# Nanobody interactions with CutA

The target is the bacterial divalent-cation tolerance protein CutA.

Target sequence: MKAVTLYITCSDETEARAIGKQLLTERLVACINILPAIQSLYWWNDEIQDDSETAFFAKTTEDKVDQIIKRIGELHSYDCPCVVALPIEKGNPAFLDWIVEQTKN

Starting nanobody, numbered sequentially along the chain: EVQLQASGGGFVQPGGSLRLSCAASGYTGSIKAIGWFRQAPGKEREFVSAILWVDFVLTYYADSVKGRFTISRDNSKNTVYLQMNSLRAEDTATYYCAPAKLRPKTFYAGELAYWGQGTQVTVSS

Folding the sequences together gives this model.
């Protein structure tokens, strides 16, 4: 079982907390870390937008990633939410083991 | 196919209140958000409020209505409500409800939104 970090963006902190808590309750993630305010610059309708969003990282295992992407699509207010996986090359072994333990069914 | 019917409009004095209803009929299983939109004569249709209901509930408001309007949902009746308080002349418009989606910071009606006749809200002394 290999630990992985996900990066997710949300419209605001309330949404990030709601989605994150739901994923925790379902044992899909071991923990989340919320970045309450990020600035997002992106193309929309041929104009560059400049908006505030909330991001969070979620620590989980590789075998859960597809399920989490599907769940976020169901829970998220966005039509096309950012949910991406970031491999963990190395880390504190006790923490990586803890991630695996917290995501056991 | 989902059909959404807006109702509850009327004539009201400034500072008054109205409660709009959006009743859904047909299959609603794929809808996770309903939004209220309004259009004054000669203006573009604009977002007012939305409610998302999945395993939790979130509500969203245009800046012009925050603190005055409250969106809610009656699970047992498949009905979404918009409680409009402290009404102003600028709130005069035809109000519509539709399935809604959020792109970053902007709600829009979904691809299959069906704009019915709406319900008229008139705020005048």
């Amino acid at each position: 079982m290999k630990a992985v970090t996900l990066y997710i963006t949300c419209s605001d902190e309330t949404e990030a907390r709601a989605i994150g808590k739901q994923l925790l309750t379902e044992r899909l993630v071991a923990c989340i870390n919320i970045l309450p305010a990020i600035q997002s610059l992106y193309w929309w309708n041929d104009e560059i937008q400049d908006d505030s969003e909330t991001a969070f990282f979620a620590k989980t295992t590789e075998d859960k990633v597809d399920q989490i992407i599907k769940r976020i699509g169901e829970l998220h207010s966005y039509d096309c939410p950012c949910v991406v996986a970031l491999p963990i090359e190395k880390g504190n072994p006790a923490f990586l083991d803890w991630i695996v333990e917290q995501t056991k069914n | 196919e989902v059909q959404l019917q807006a109702s509850g409009g009327g004539f009201v004095q400034p500072g008054g209140s109205l409660r709009l209803s959006c009743a859904a009929s047909g299959y609603t299983g794929s809808i996770k958000a309903i939004g209220w939109f309004r259009q004054a004569p000669g203006k573009e249709r604009e977002f007012v409020s939305a409610i998302l209901w999945v395993d939790f509930v979130l509500t969203y408001y245009a800046d012009s209505v925050k603190g005055r309007f409250t969106i809610s949902r009656d699970n047992s009746k498949n009905t979404v409500y918009l409680q409009m308080n402290s009404l102003r002349a600028e709130d005069t418009a035809t109000y519509y409800c539709a399935p809604a989606k959020l792109r970053p910071k902007t709600f829009y009606a979904g691809e299959l939104a069906y704009w019915g006749q709406g319900t008229q809200v008139t705020v005048s002394s």

All structures and binding outcomes here are predictions from modelled interfaces, not measurements.

## CDR3 and its surroundings

Round 1 makes P104A in the binder's CDR3, where proline rests against target Y42 and Y78. The variant shows a predicted loss in affinity, so the starting design remains the baseline. No reliable bound structure emerges. Alanine may be too small to cover the two aromatic rings.

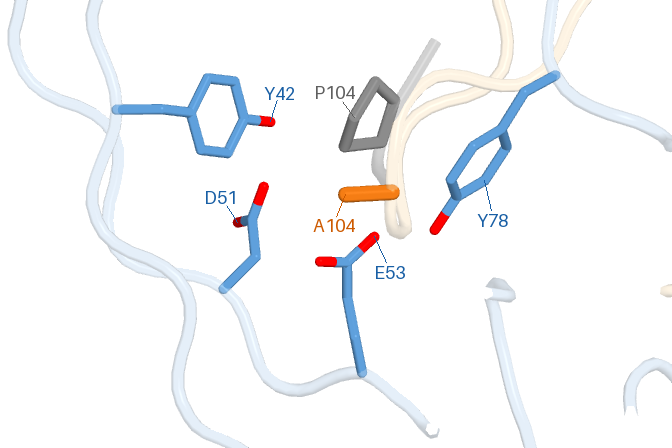
P104A near target Y42 and Y78, with the old side chain gray, the new one orange and target residues blue. Here and below, any dashes link polar atoms that lie close in one sampled model; some don't hold up in repeat predictions, and the text doesn't count them.

Round 2 combines A33M in CDR1 with K101R in CDR3. A33 has no lasting contact, while K101 forms a salt bridge with target D79. Incorporating both is predicted to boost affinity, and they enter the baseline. M33 grazes target S77, and R101 lies against D79 without the salt bridge. These contacts do little to explain the gain, and neither swap can be credited alone.

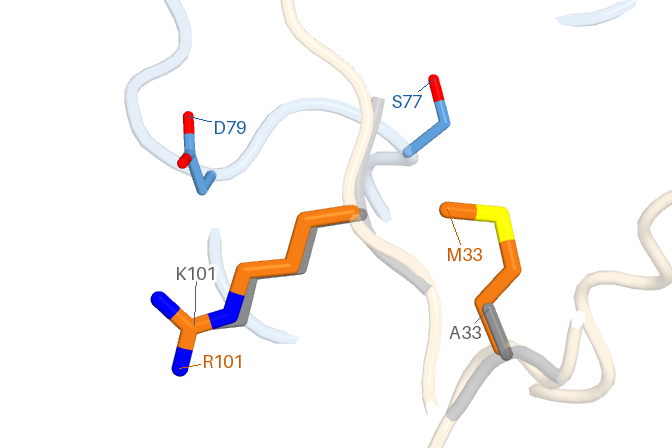
K101R and A33M with target S77 and D79.

Round 3 makes R103I, replacing a CDR3 arginine that leans on target W44. On its own, the swap appears binding-neutral in the model and is not kept. Isoleucine also meets W44, suggesting that nonpolar contact is sufficient here.

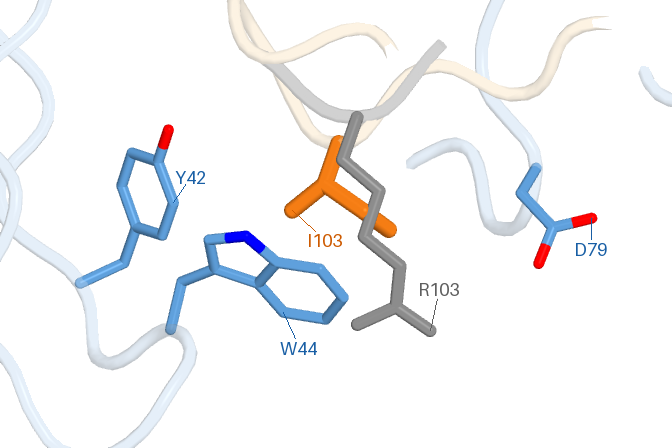
R103I with target Y42, W44 and D79.

Round 4 pairs Y108R and L112Y in CDR3. Y108 hydrogen-bonds to target D79, while L112 makes no stable contact. With both, the binder is expected to bind about as tightly, and the baseline stands. Neither new residue engages the target, though binder M33 settles against target S77 and binder L102 reaches target S11. The tyrosine's hydrogen bond seems dispensable.

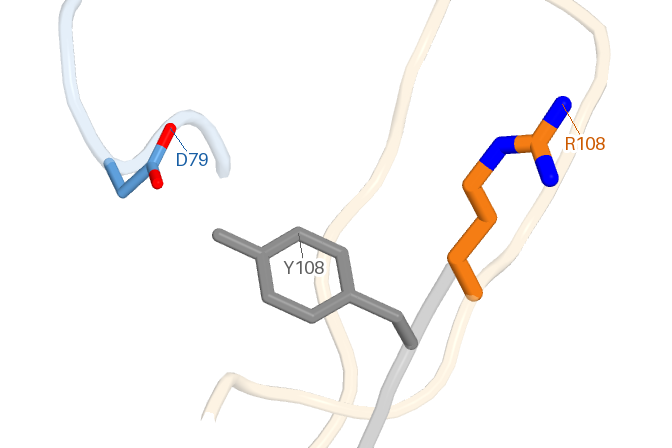
Y108R with target D79.

## CDR2, the target's helices and neighbouring contacts

Round 5 joins F56S in CDR2 with R101L. F56 sits against the target's helical residues A18, I19, Q22 and L75, and R101 touches target D79. Against the baseline, predicted binding is far worse, and both are dropped. The model finds no convincing placement. Stripping the ring from a largely hydrophobic patch is a plausible cause, although R101L may contribute.

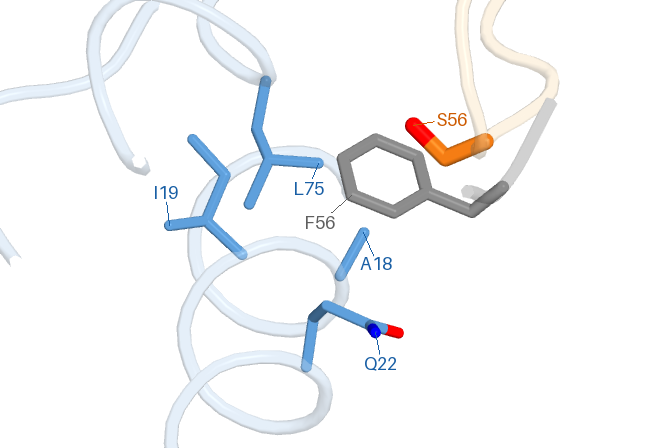
F56S with target A18, I19, Q22 and L75.

Round 6 makes L58Q in CDR2 and R103K, at positions touching target E15 and W44, respectively. The variant shows a computed loss in affinity and is set aside. Q58 contacts target T14 and E15, hydrogen-bonding to D12 and the E15 backbone, while K103 meets target W44 and D79. The added polar contacts may not repay the cost of shedding water, but the two swaps cannot be separated.

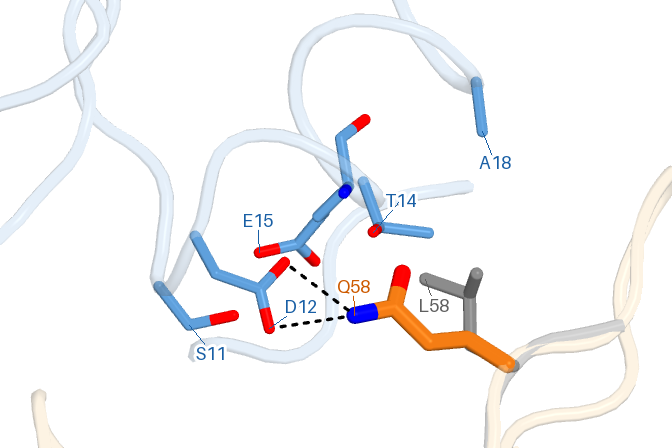
L58Q with target D12, T14 and E15.

Round 7 combines L52I in CDR2 with P104F. L52 touches target S77, while P104 contacts target Y42, E53 and Y78 and hydrogen-bonds to Y42 through its backbone. Incorporating the pair is not predicted to alter affinity appreciably, so neither is kept. I52 still meets S77, F104 touches only Y42, and binder K105 gains a hydrogen bond to the target S11 backbone. The larger ring may compensate for its narrower set of partners.

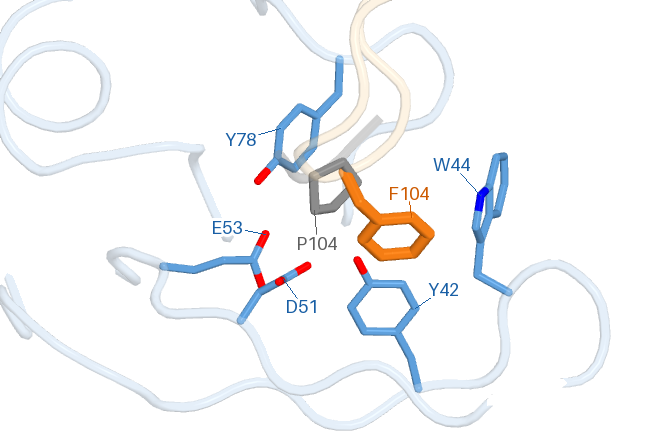
P104F with target Y42, E53 and Y78.

Round 8 makes F56L at the target patch of A18, I19, Q22 and L75. Taken alone, it appears to disfavor binding strongly in the model and is discarded. No dependable complex is obtained. Leucine is hydrophobic too, so the patch probably needs the size and flat face of an aromatic ring.

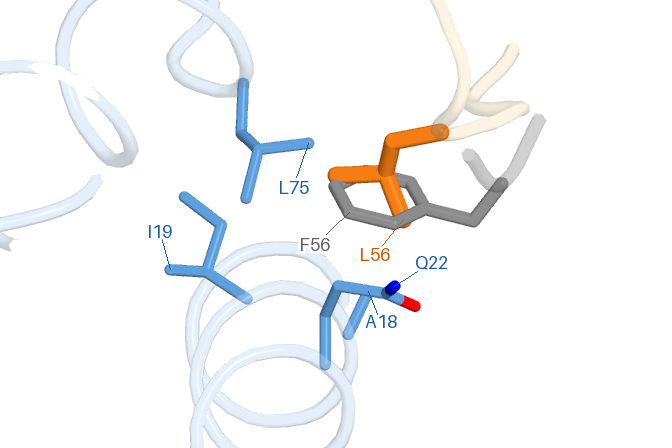
F56L with target A18, I19, Q22 and L75.

Round 9 pairs D55H in CDR2 with P104L. D55 touches target Q22 and L75 and forms a salt bridge with R71, despite the nearby negative E26. P104 meets target Y42, E53 and Y78. With these swaps, the binder is expected to bind less tightly, and the baseline stays. H55 retains only L75, while L104 touches Y42 and makes a backbone hydrogen bond to Y78. Binder M33, L58 and Y60 pick up contacts with target S77, T14 and S11, respectively. The lost salt bridge may outweigh these, though P104L could share responsibility.

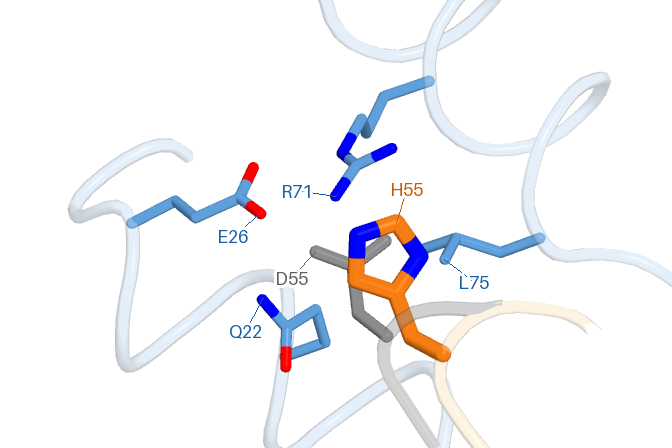
D55H with target Q22, E26, R71 and L75.

Round 10 makes F56Y, again facing target A18, I19, Q22 and L75. Predicted binding roughly equals the baseline's, and phenylalanine stays. Y56 rests on A18 and L75 and hydrogen-bonds to the L75 backbone. The preserved ring likely explains the tolerance, with no evident net benefit from the hydroxyl.

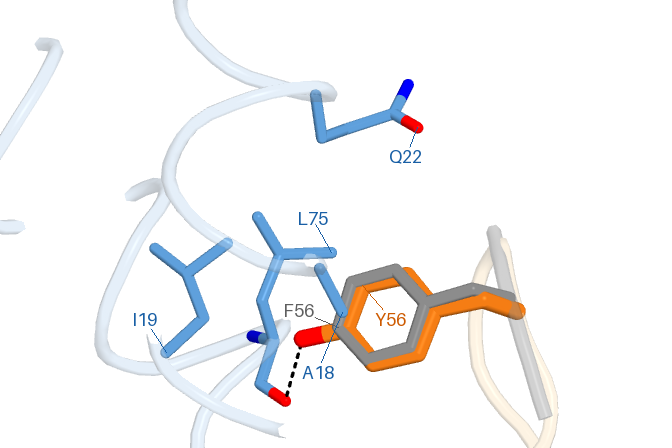
F56Y with target A18, I19, Q22 and L75.

Round 11 combines K32N in CDR1 with L58F. K32 hydrogen-bonds to the backbone of target G73 and H76, and L58 touches target E15. The variant shows a large predicted loss in affinity and is dropped. Its position on the target is uncertain. Asparagine may be too short to reach those backbone carbonyls, or phenylalanine too bulky beside E15.

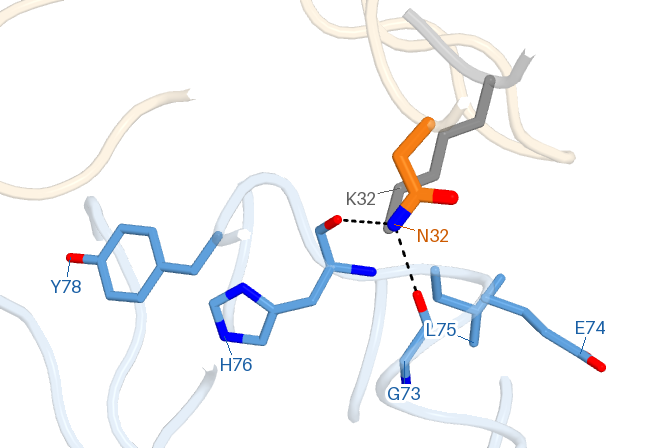
K32N with target G73 and H76.

## CDR3, the target's loops and the adjoining helix

Round 12 makes L102R in CDR3, where leucine lies against target S77 and Y78. Incorporating it is predicted to raise affinity, and it joins the baseline. R102 keeps both contacts and hydrogen-bonds to target S11, while binder L58 gains contact with target A18. Arginine probably suits these polar loops because its long stem preserves packing while its tip donates hydrogen bonds.

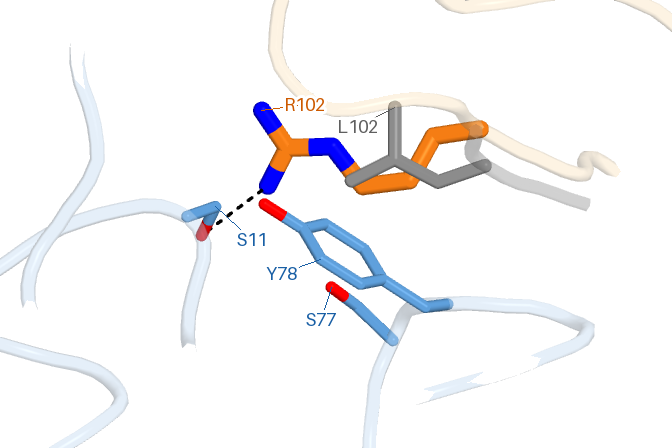
L102R with target S11, S77 and Y78.

Round 13 makes G110E at a CDR3 position with no persistent target contact. By itself, it appears neutral for predicted binding and is not kept. Glutamate also stays clear of the target, which likely explains the tolerance.

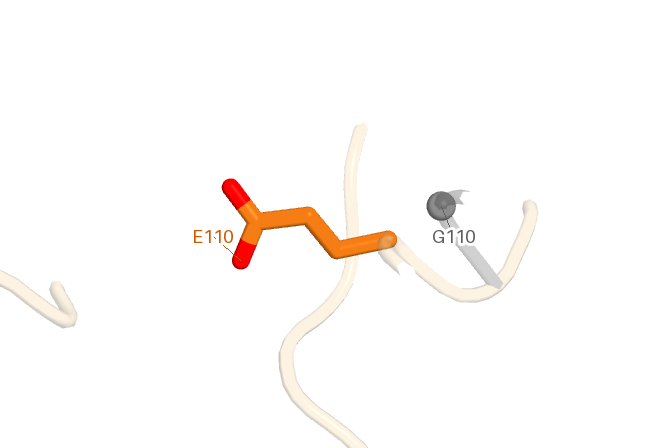
G110E, with no target residue close enough to be drawn.

Round 14 pairs K32E with R102K. K32 bonds to the backbone of target G73 and H76, while R102 engages target S11, S77 and Y78. With both, the binder is expected to bind less tightly, so the baseline holds. E32 only brushes target E74. K102 touches S11 and S77 and forms a backbone hydrogen bond with S77, but loses Y78 and the bond to S11. Binder L58 also leaves target A18. Either swap could be responsible, since glutamate cannot donate to carbonyls and lysine lacks arginine's broad tip.

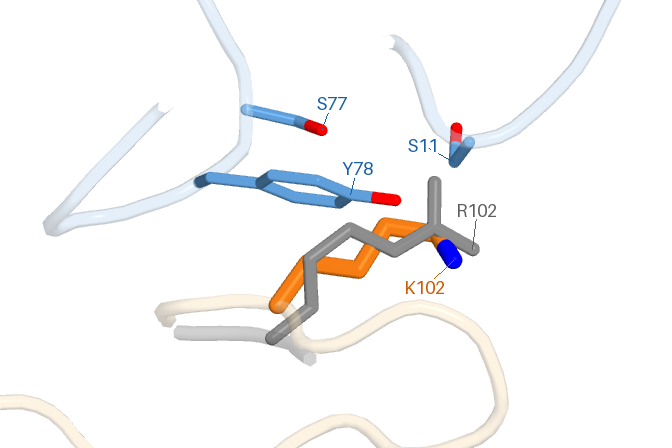
R102K with target S11, S77 and Y78.

Round 15 combines F56Y with R101Y. F56 now touches target A18, I19 and L75, and R101 touches target D79. Predicted binding is about level with the baseline, and neither is adopted. Both tyrosines preserve those contacts, and Y56 again bonds to the L75 backbone. Elsewhere, binder R102 gains packing against target S11 and a salt bridge with D12, binder M33 meets target S77, and binder L58 loses target A18. Position 101 apparently does not require a positive charge.

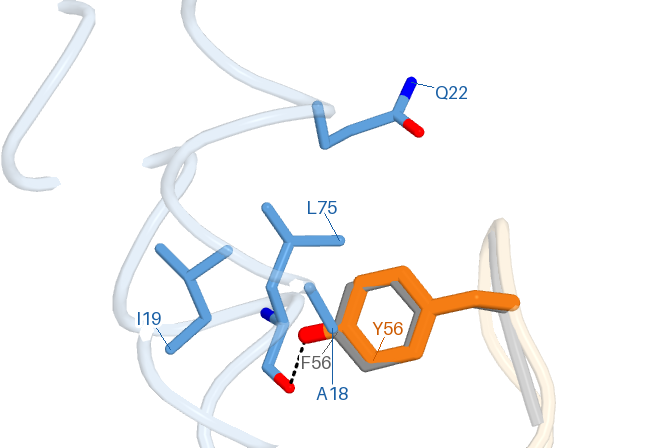
F56Y with target A18, I19 and L75.

Round 16 makes V54P in CDR2, where valine rests on target L75. The variant shows a steep computed loss in affinity and is discarded. P54 makes no lasting contact, although binder K32 gains a hydrogen bond to the target Y78 backbone. Besides losing hydrophobic packing, proline may distort the loop carrying binder D55 and F56.

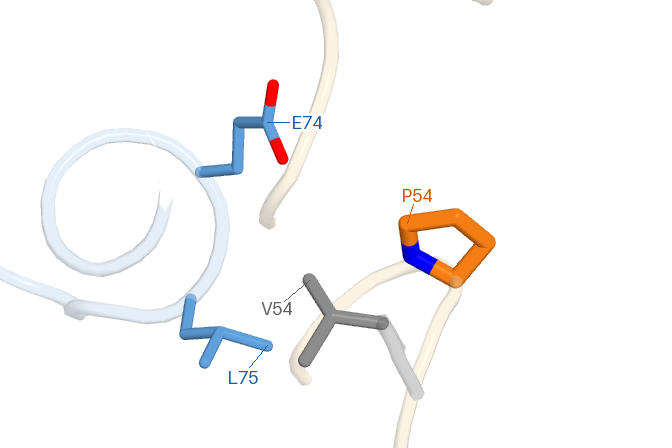
V54P with target E74 and L75.

## CDR3 from the target's strands to the interface edge

Round 17 makes P104M and K105S. P104 contacts target Y42, D51, E53 and Y78, and K105 touches D51. Incorporating both is predicted to boost affinity, and they enter the baseline. M104 keeps Y42, E53 and Y78, S105 hydrogen-bonds to D51, and binder R103 gains a salt bridge with target D79. Flexible methionine may fit the tyrosines well while serine suits the carboxylate, but neither effect is isolated.

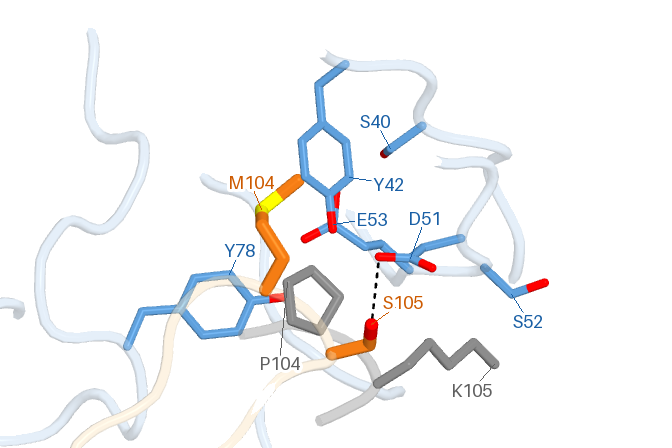
P104M and K105S with target Y42, D51, E53 and Y78.

Round 18 makes E111D at a CDR3 position that does not regularly touch the target. Alone, it appears binding-neutral in the model and is not kept. Aspartate preserves the charge and likewise finds no partner.

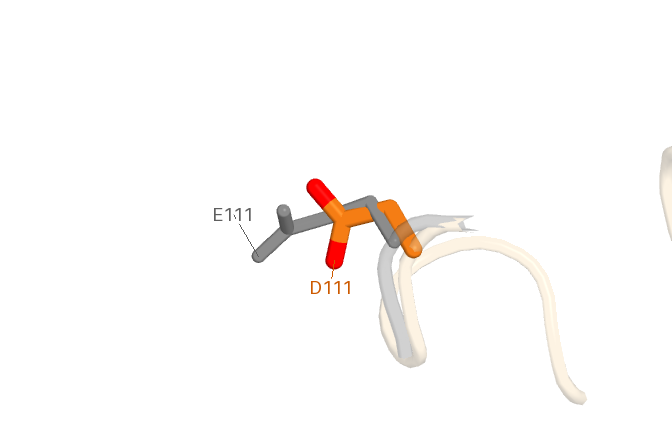
E111D, with no target residue close enough to be drawn.

Round 19 combines Y108R with E111D. Y108 hydrogen-bonds to target D79, and E111 has no stable contact. With the pair, the binder is expected to bind about as tightly, and the baseline stands. Neither replacement engages the target, again suggesting that the Y108 bond contributes little.

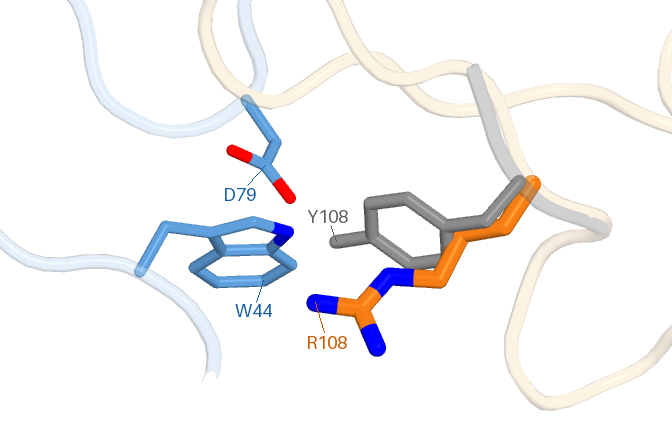
Y108R with target W44 and D79.

## What CutA asks of a binder

The best design carries A33M, K101R, L102R, P104M and K105S. It is predicted to bind far better than the start, with a confidently modelled interface.

Final sequence: EVQLQASGGGFVQPGGSLRLSCAASGYTGSIKMIGWFRQAPGKEREFVSAILWVDFVLTYYADSVKGRFTISRDNSKNTVYLQMNSLRAEDTATYYCAPARRRMSTFYAGELAYWGQGTQVTVSS

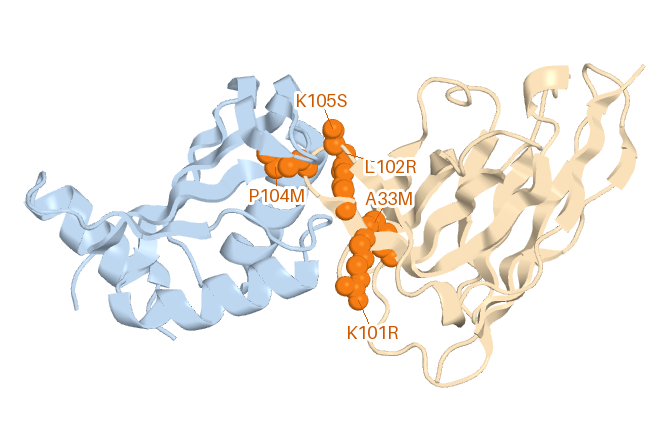
The final complex, with the target pale blue, the binder pale orange and side chains that differ from the start as orange spheres.

Against the target's helices, the predictions favor an aromatic ring at binder position 56, covering target A18, I19 and L75, with valine at 54 beside it. Paired swaps more tentatively support binder K32 for the backbone of target G73 and H76, binder D55 for target R71, and binder L58 against target E15.

Along the target's loops and strands, they favor arginine at binder position 102, reaching target S11, S77 and Y78. They also favor binder M104 and S105 together, the first against target Y42 and Y78 and the second bonding to target D51. Binder position 103 can meet target W44 with arginine or isoleucine, while the swaps tried at binder positions 108 and 110 to 112 make little predicted difference.

The predictions argue most clearly against losing the ring at binder position 56, placing proline at 54 or shrinking 104 to alanine. They also discourage relying on extra hydrogen bonds alone, which do not consistently improve modelled affinity.